# Minibinder contacts on an Acidobacteriota malectin domain

A binder at this site has to cover exposed aromatic and aliphatic side chains while accommodating the hydroxyls, charges and backbone groups that lie among them, mostly in loops. The target was a malectin domain-containing protein from Acidobacteriota, and the binder was a helical minibinder of 63 residues. Nothing here was measured; all structures and effects are predictions.

Target sequence: MASELNPVRVWVQEEKVFTDSRKQIWMPDRFWTGGQAGIGSAFVDGTQDPGLYSKERYGNFTYAIPVDSGRYAVTLHFAETYWGLDNPGGGGVGTRVFDVFCNGVALLHNFDIYKEAGSSRALTKTFHSLKPNAQGKLLLSFVPVVNYASIRAIEVVDESP

Starting binder sequence: MDILEEVFKSPNFTPETRARIKKAIAFAKNLEMSDKEVIELLRYHFGKYFTDEQILALFEKYK

Structure prediction before any mutation:
């Protein structure tokens, strides 16, 4: 439906819709290529909406998000619930490191969720003034450097004047 | 011995761990997760402490 594509809010779920604490609707995951969906965590601090982090897409993957001409803000939702203190994988700083690009431009370089936020704490990153490529897409690329890249949810909002 | 009796006698089944198990099940219920997803979530958090059979029994007890 047209309203579902403006804004675009997706969380890593195959079928279910999530209504967040601000009454915003998050749709089942779409526009992705690659990676794998996996279980996230029931225990994510630093957010009013821990349910948004219940699953993750991990690996080497992209989102090709269709948007109209204009300028967009993209908010990426992260949490490190596999690596680090008291997490299943152990390790810590430097154990998951990845890059994020939009249409070939680096948004995050050698990004380490655990380094910035610690174990099981929500971390959001917002990028402004993003424009679609020639194919009408915001192509978000999540590229592993050490172990797998990971994402919990993606929001795209039109900020054109 | 009953599988739950094994769990309840385990040194890993502390009051804190019990509370976390119940909280994870409540979290999953709020999200309307399938039984399979809930069991996977419990295995993710508590699989280092309990076998798959024990996880199933805990799910059945607290669901």

In the starting model, binder helix 2 laid Arg20, Lys23 and Ala24 against target Phe43, with binder Phe27 and Leu31 beside target Gly51. Helix 3 ran along target Ile39 to Phe43, and its Glu37 formed a salt bridge with target Lys55. Each mutant was made from the running best and compared with it.

## Helix 2 and its flanking loops

F27S gave a large predicted loss against the starting design. Binder Phe27 had rested on target Ala42, Pro50, Gly51 and Ser54, and with serine the binder could not be placed reliably. These small target residues probably leave room for a broad ring that serine cannot replace.

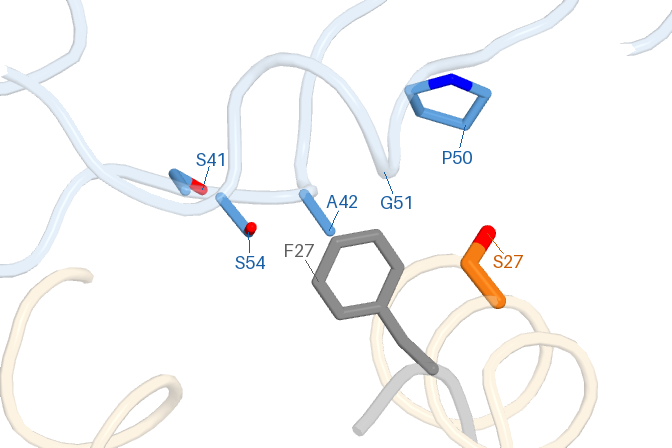
F27S near target Ala42, Pro50, Gly51 and Ser54, with the old side chain gray, the new one orange and target residues blue. In every panel, a dashed line is a polar contact in that particular model; a bond that most other predictions lack is treated as absent in the text.

M33F came out ahead in the prediction and became the running best. In the loop after helix 2, binder Met33 had only grazed target Ile39, whereas Phe33 packed against Ile39, Ser54 and Lys55. The rigid ring plausibly covered the isoleucine and the lysine's hydrocarbon stem more fully. Binder Tyr44 also gained a hydrogen bond to the backbone of target Tyr82.

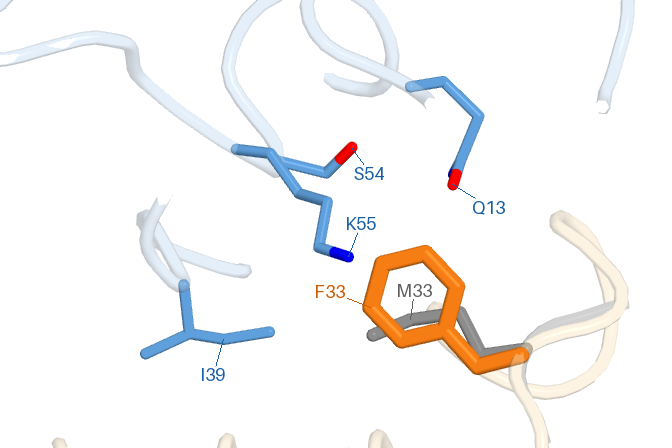
M33F beside target Gln13, Ile39, Ser54 and Lys55.

F27V fell far behind in the prediction. Valine retained target Ala42 but did not reach Pro50, Gly51 or Ser54, and binder Phe46 lost contact with target Phe43. Taken with the serine mutant, this suggested that position 27 needed size as well as hydrophobicity.

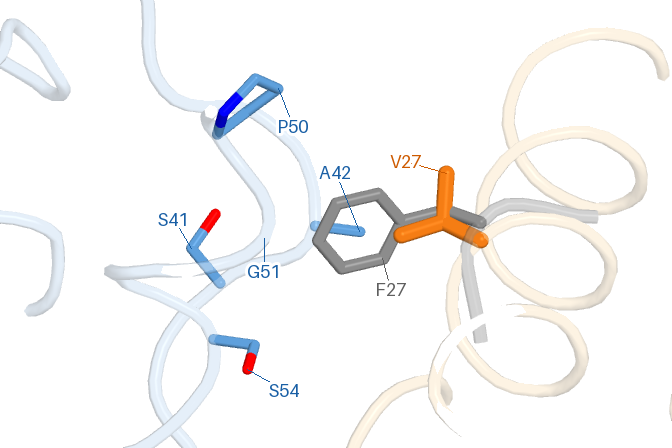
F27V beside target Ala42, Pro50, Gly51 and Ser54.

N12Y left the prediction essentially unchanged and was not kept. Neither side chain at this binder loop position made lasting contact with the target, so the added ring apparently had nothing to cover. New packing between binder Tyr44 and target Thr81 brought no evident benefit.

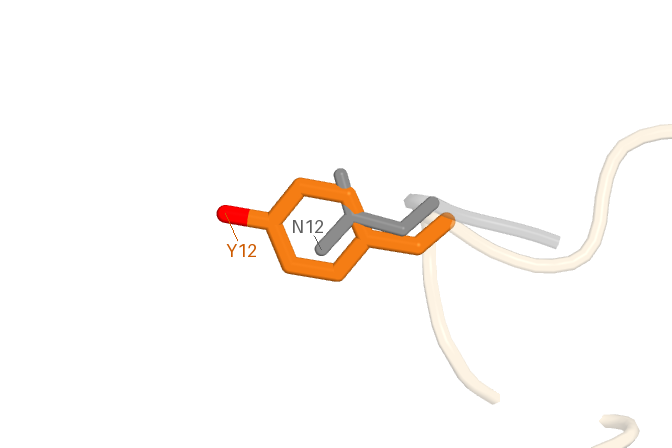
N12Y, with no target residue close enough to be drawn.

## The two helices around target Ala42

L41P produced a large predicted loss. Binder Leu41, in helix 3, had lain against target Ile39, Ser41 and Ala42, and the mutant had no dependable bound arrangement. Proline lacks both leucine's reach and the amide hydrogen used in a helix, so packing and backbone may both have suffered.

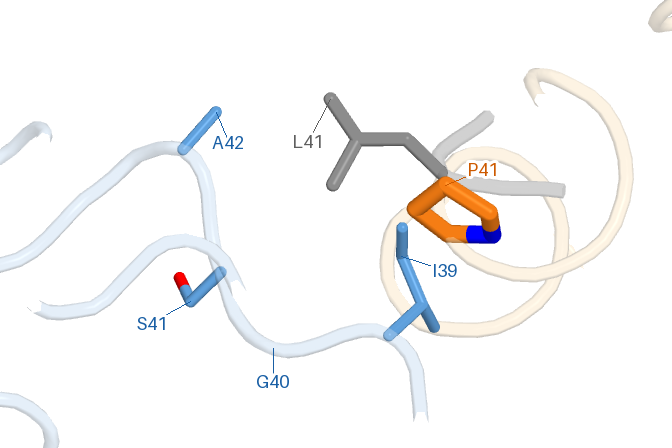
L41P laid onto the earlier design's pose, with target Ile39, Gly40, Ser41 and Ala42.

E37Q+L41Y+F46M came out far behind in the prediction. The substitutions removed the charge paired with target Lys55, enlarged the residue facing Ala42 and replaced a ring that touched Phe43. Any of these could have hurt, and the modelled complex was too uncertain to separate them.

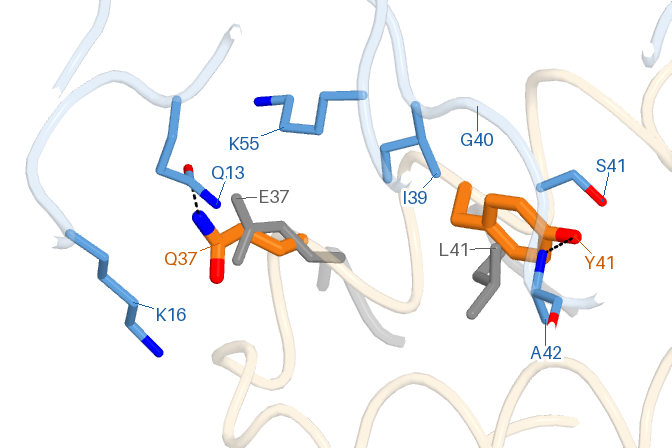
L41Y and E37Q near target Ile39, Ser41, Ala42 and Lys55.

For R20W+E37Y+Y44T, the predicted loss was large, and no trustworthy complex emerged. Binder Arg20 had leaned on target Phe43, and binder Glu37 had supplied the salt bridge. Binder Tyr44 had packed against target Ile39, Tyr82 and Pro88 while hydrogen bonding to Thr81 and the Tyr82 backbone. Added bulk, lost charge and shorter reach were all possible causes.

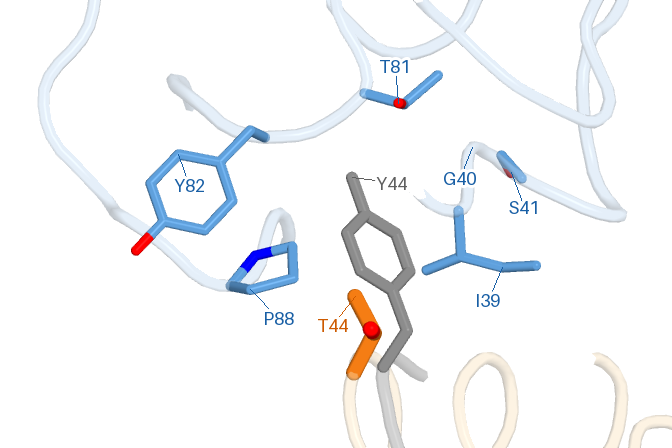
Y44T laid onto the earlier design's pose, with target Ile39, Thr81, Tyr82 and Pro88.

F27L+L31I+L41H landed far behind the running best in the prediction, with its placement unresolved. Binder Leu31 had covered target Trp11, Phe18 and Gly51, continuing the nonpolar surface formed by binder Phe27 and Leu41. A smaller residue at 27, a β-branched one at 31 and a polar ring at 41 may together have spoiled that fit.

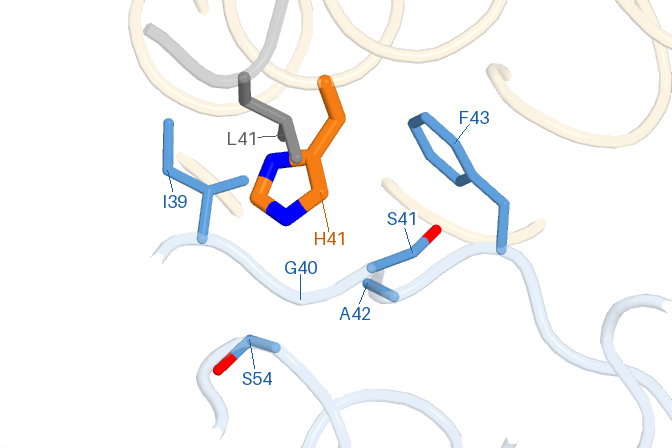
L41H among target Ile39, Ser41, Ala42 and Phe43.

A24L brought a large predicted loss. Binder Ala24 had touched target Phe43, and leucine reached Ala42 as well. However, binder Phe33 and Tyr44 both came away from target Ile39, and binder Phe46 from target Phe43. The larger side chain probably acted as a wedge, gaining local contact at the expense of the wider interface.

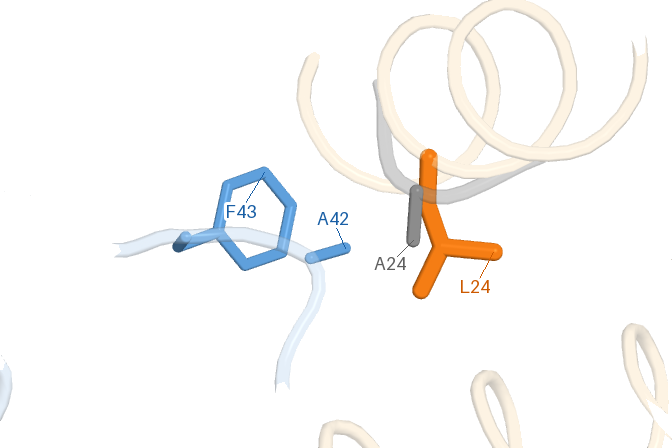
A24L facing target Ala42 and Phe43.

D2S+L31Q+Y44K came out about level in the prediction and was not carried forward. Binder position 2 stayed clear of the target. Gln31 gave up target Trp11 and Phe18 but kept Gly51 and hydrogen bonded to Ser54. Binder Lys44 lay against target Pro88 and hydrogen bonded to Thr81 and the backbones of Ile39 and Gly40, while binder Glu37 gained contact with Ile39. The new polar interactions may have offset the lost packing.

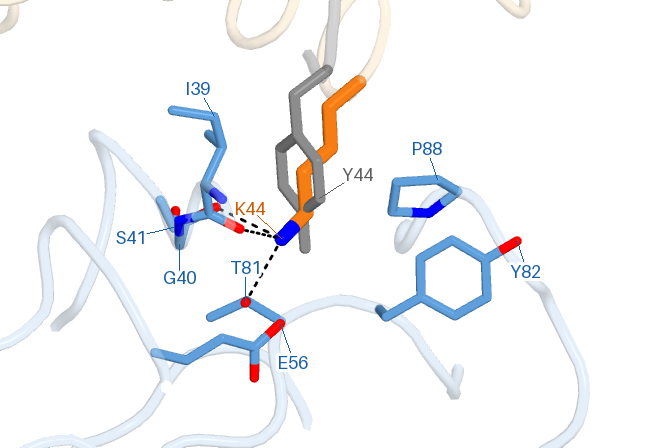
Y44K near target Ile39, Gly40, Thr81, Tyr82 and Pro88.

With F27S+L31Y+F46Y, the prediction showed a large loss and no convincing bound position. Tyrosines replaced the binder residues facing target Trp11 and Phe43. Because F27S alone had already been very costly, removal of that ring could account for the result, leaving the tyrosines' own effects unknown.

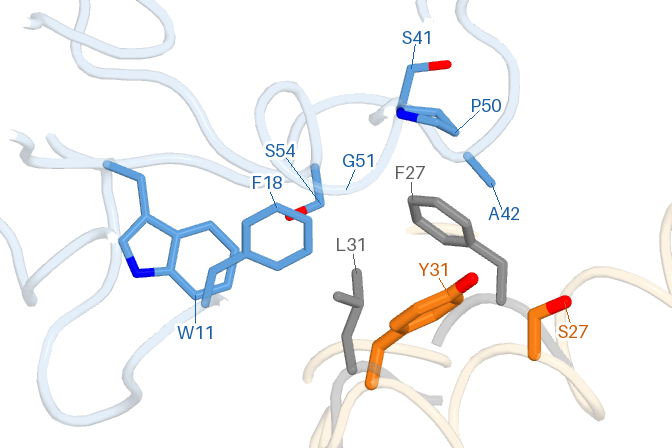
L31Y and F27S laid onto the earlier design's pose, with target Trp11, Phe18, Ala42, Pro50 and Gly51.

## Helix 3 at target Ser41 and Thr81

H45D yielded a predicted gain and joined M33F in the running best. Like histidine, binder Asp45 hydrogen bonded to target Ser41 and the Ala42 backbone and packed against Ser41 and Phe43. Binder Tyr44 added packing with target Ser41 and Thr81, while binder Phe33 lost target Ser54. A compact carboxylate may accept those hydrogen bonds better, although the unchanged partners at position 45 did not establish a reason.

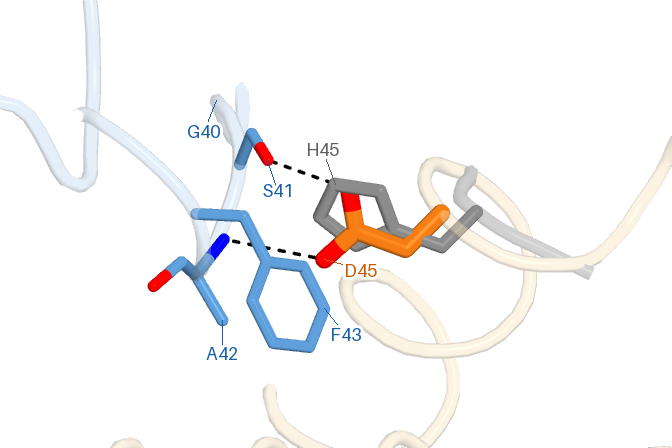
H45D beside target Gly40, Ser41, Ala42 and Phe43.

K22I+V38T+Y44F moved ahead in the prediction, and all three substitutions were carried forward. Binder positions 22, in helix 2, and 38, in helix 3, had no persistent target contact before or after. Phe44 kept tyrosine's packing against target Gly40, Ser41, Thr81, Tyr82 and Pro88 but lost its hydrogen bonds. The contacts did not explain the gain.

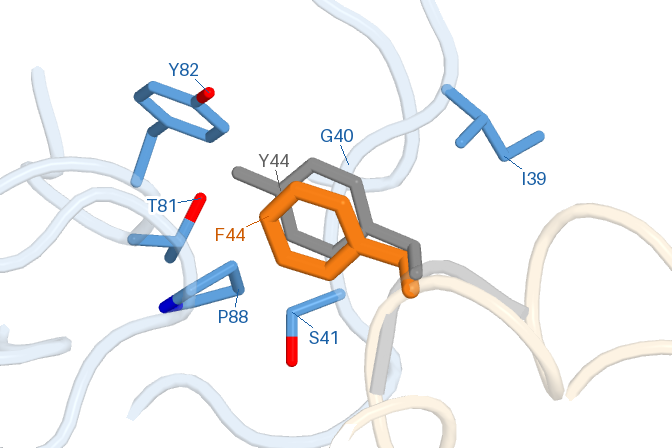
Y44F among target Gly40, Ser41, Thr81, Tyr82 and Pro88.

## Binder positions around target Ile39

F33V came out behind in the prediction. Binder Phe33 had covered target Ile39 and Lys55, whereas valine merely brushed Gln13. A new backbone hydrogen bond from binder Glu32 to target Lys16 did not make up the difference. Since methionine had also done less well, a broad ring seemed to suit this patch better than either aliphatic side chain.

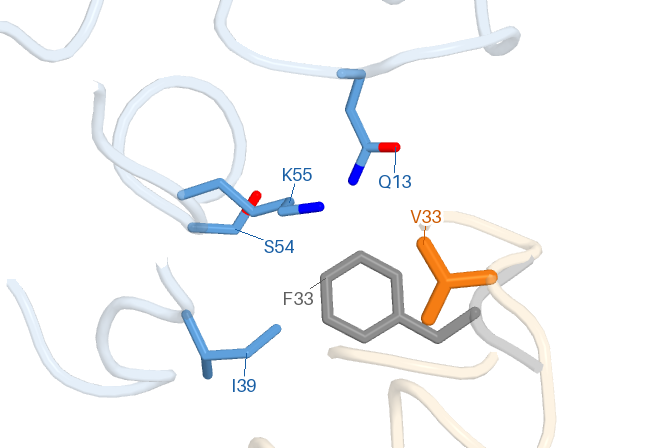
F33V near target Gln13, Ile39, Ser54 and Lys55.

F44K made no appreciable predicted difference, and the running best stood. The ring's packing gave way to glancing contacts with target Ile39, Gly40 and Pro88. Meanwhile, binder Lys48 formed a salt bridge with target Asp86 and binder Glu37 settled against target Ile39, which may have compensated.

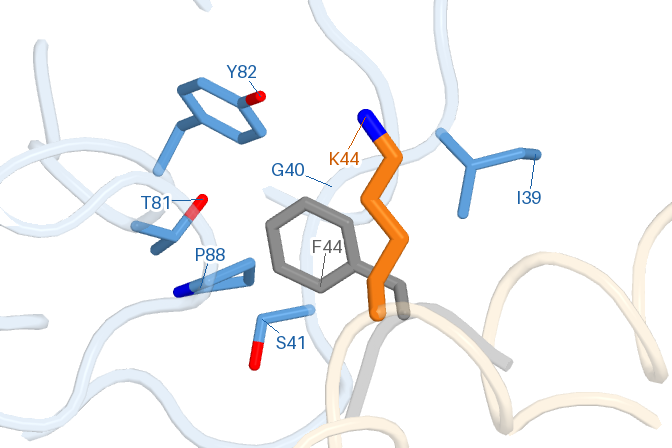
F44K beside target Ile39, Gly40, Thr81 and Pro88.

F44Y was roughly even with the running best in the prediction and was not adopted. Restoring the hydroxyl recovered hydrogen bonds to target Thr81 and the Thr81 and Tyr82 backbones, and the residue also touched Ile39. Those bonds may only have repaid the cost of removing water from the hydroxyl. This reversal also suggested that the earlier triple gain owed more to K22I, V38T or both than to Y44F.

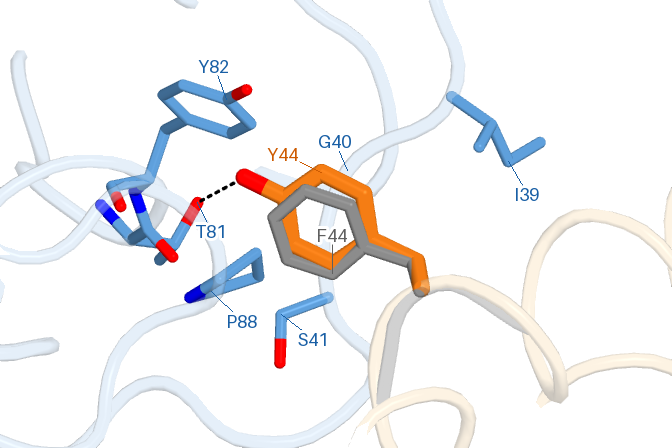
F44Y among target Ile39, Ser41, Thr81, Tyr82 and Pro88.

F44H gave neither a predicted gain nor a loss, so Phe44 stayed. Histidine lost target Tyr82 but kept the rest of the ring's packing, added Ile39 and hydrogen bonded to the Gly40 and Thr81 backbones. This partly polar patch appeared to accept several combinations of packing and hydrogen bonding.

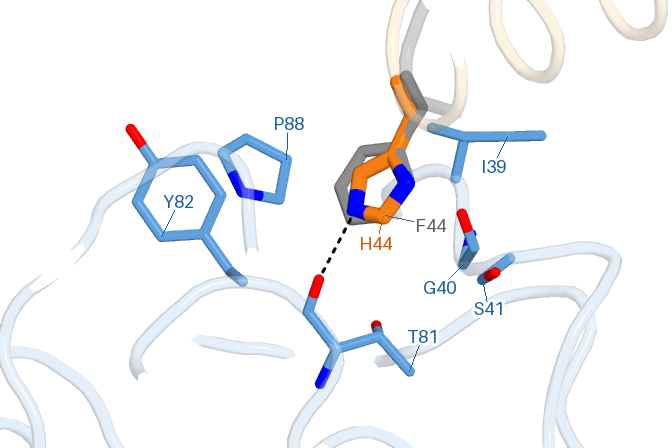
F44H near target Ile39, Gly40, Ser41, Thr81 and Pro88.

## The whole interface

The best design overall carried K22I+M33F+V38T+Y44F+H45D. It came out far ahead of the start in the prediction, with a confidently modelled interface.

Final binder sequence: MDILEEVFKSPNFTPETRARIIKAIAFAKNLEFSDKETIELLRFDFGKYFTDEQILALFEKYK

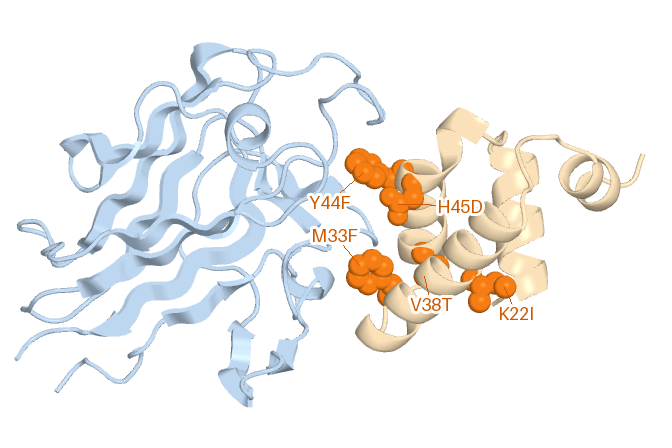
The final complex, with the target pale blue, the binder pale orange and side chains that differ from the start as orange spheres.

The predictions favored phenylalanine at binder position 27, over target Ala42, Pro50, Gly51 and Ser54, and another at 33, against target Ile39 and Lys55. They preferred a small alanine at 24, beside target Phe43, and aspartate at 45, hydrogen bonding to target Ser41 and the Ala42 backbone. Leucine remained the best choice at binder position 41, although only proline was tested there alone. Binder Arg20 and Phe46 around target Phe43, and the Glu37 salt bridge, were also retained, but were changed only in combinations, so their individual importance stayed uncertain.

Binder position 44 was permissive, with phenylalanine, tyrosine, histidine and lysine faring similarly, and position 31 tolerated glutamine in one combination. The changes to avoid, according to the predictions, were shrinking the rings at 27 or 33, adding bulk at 24 and putting proline into helix 3 at 41.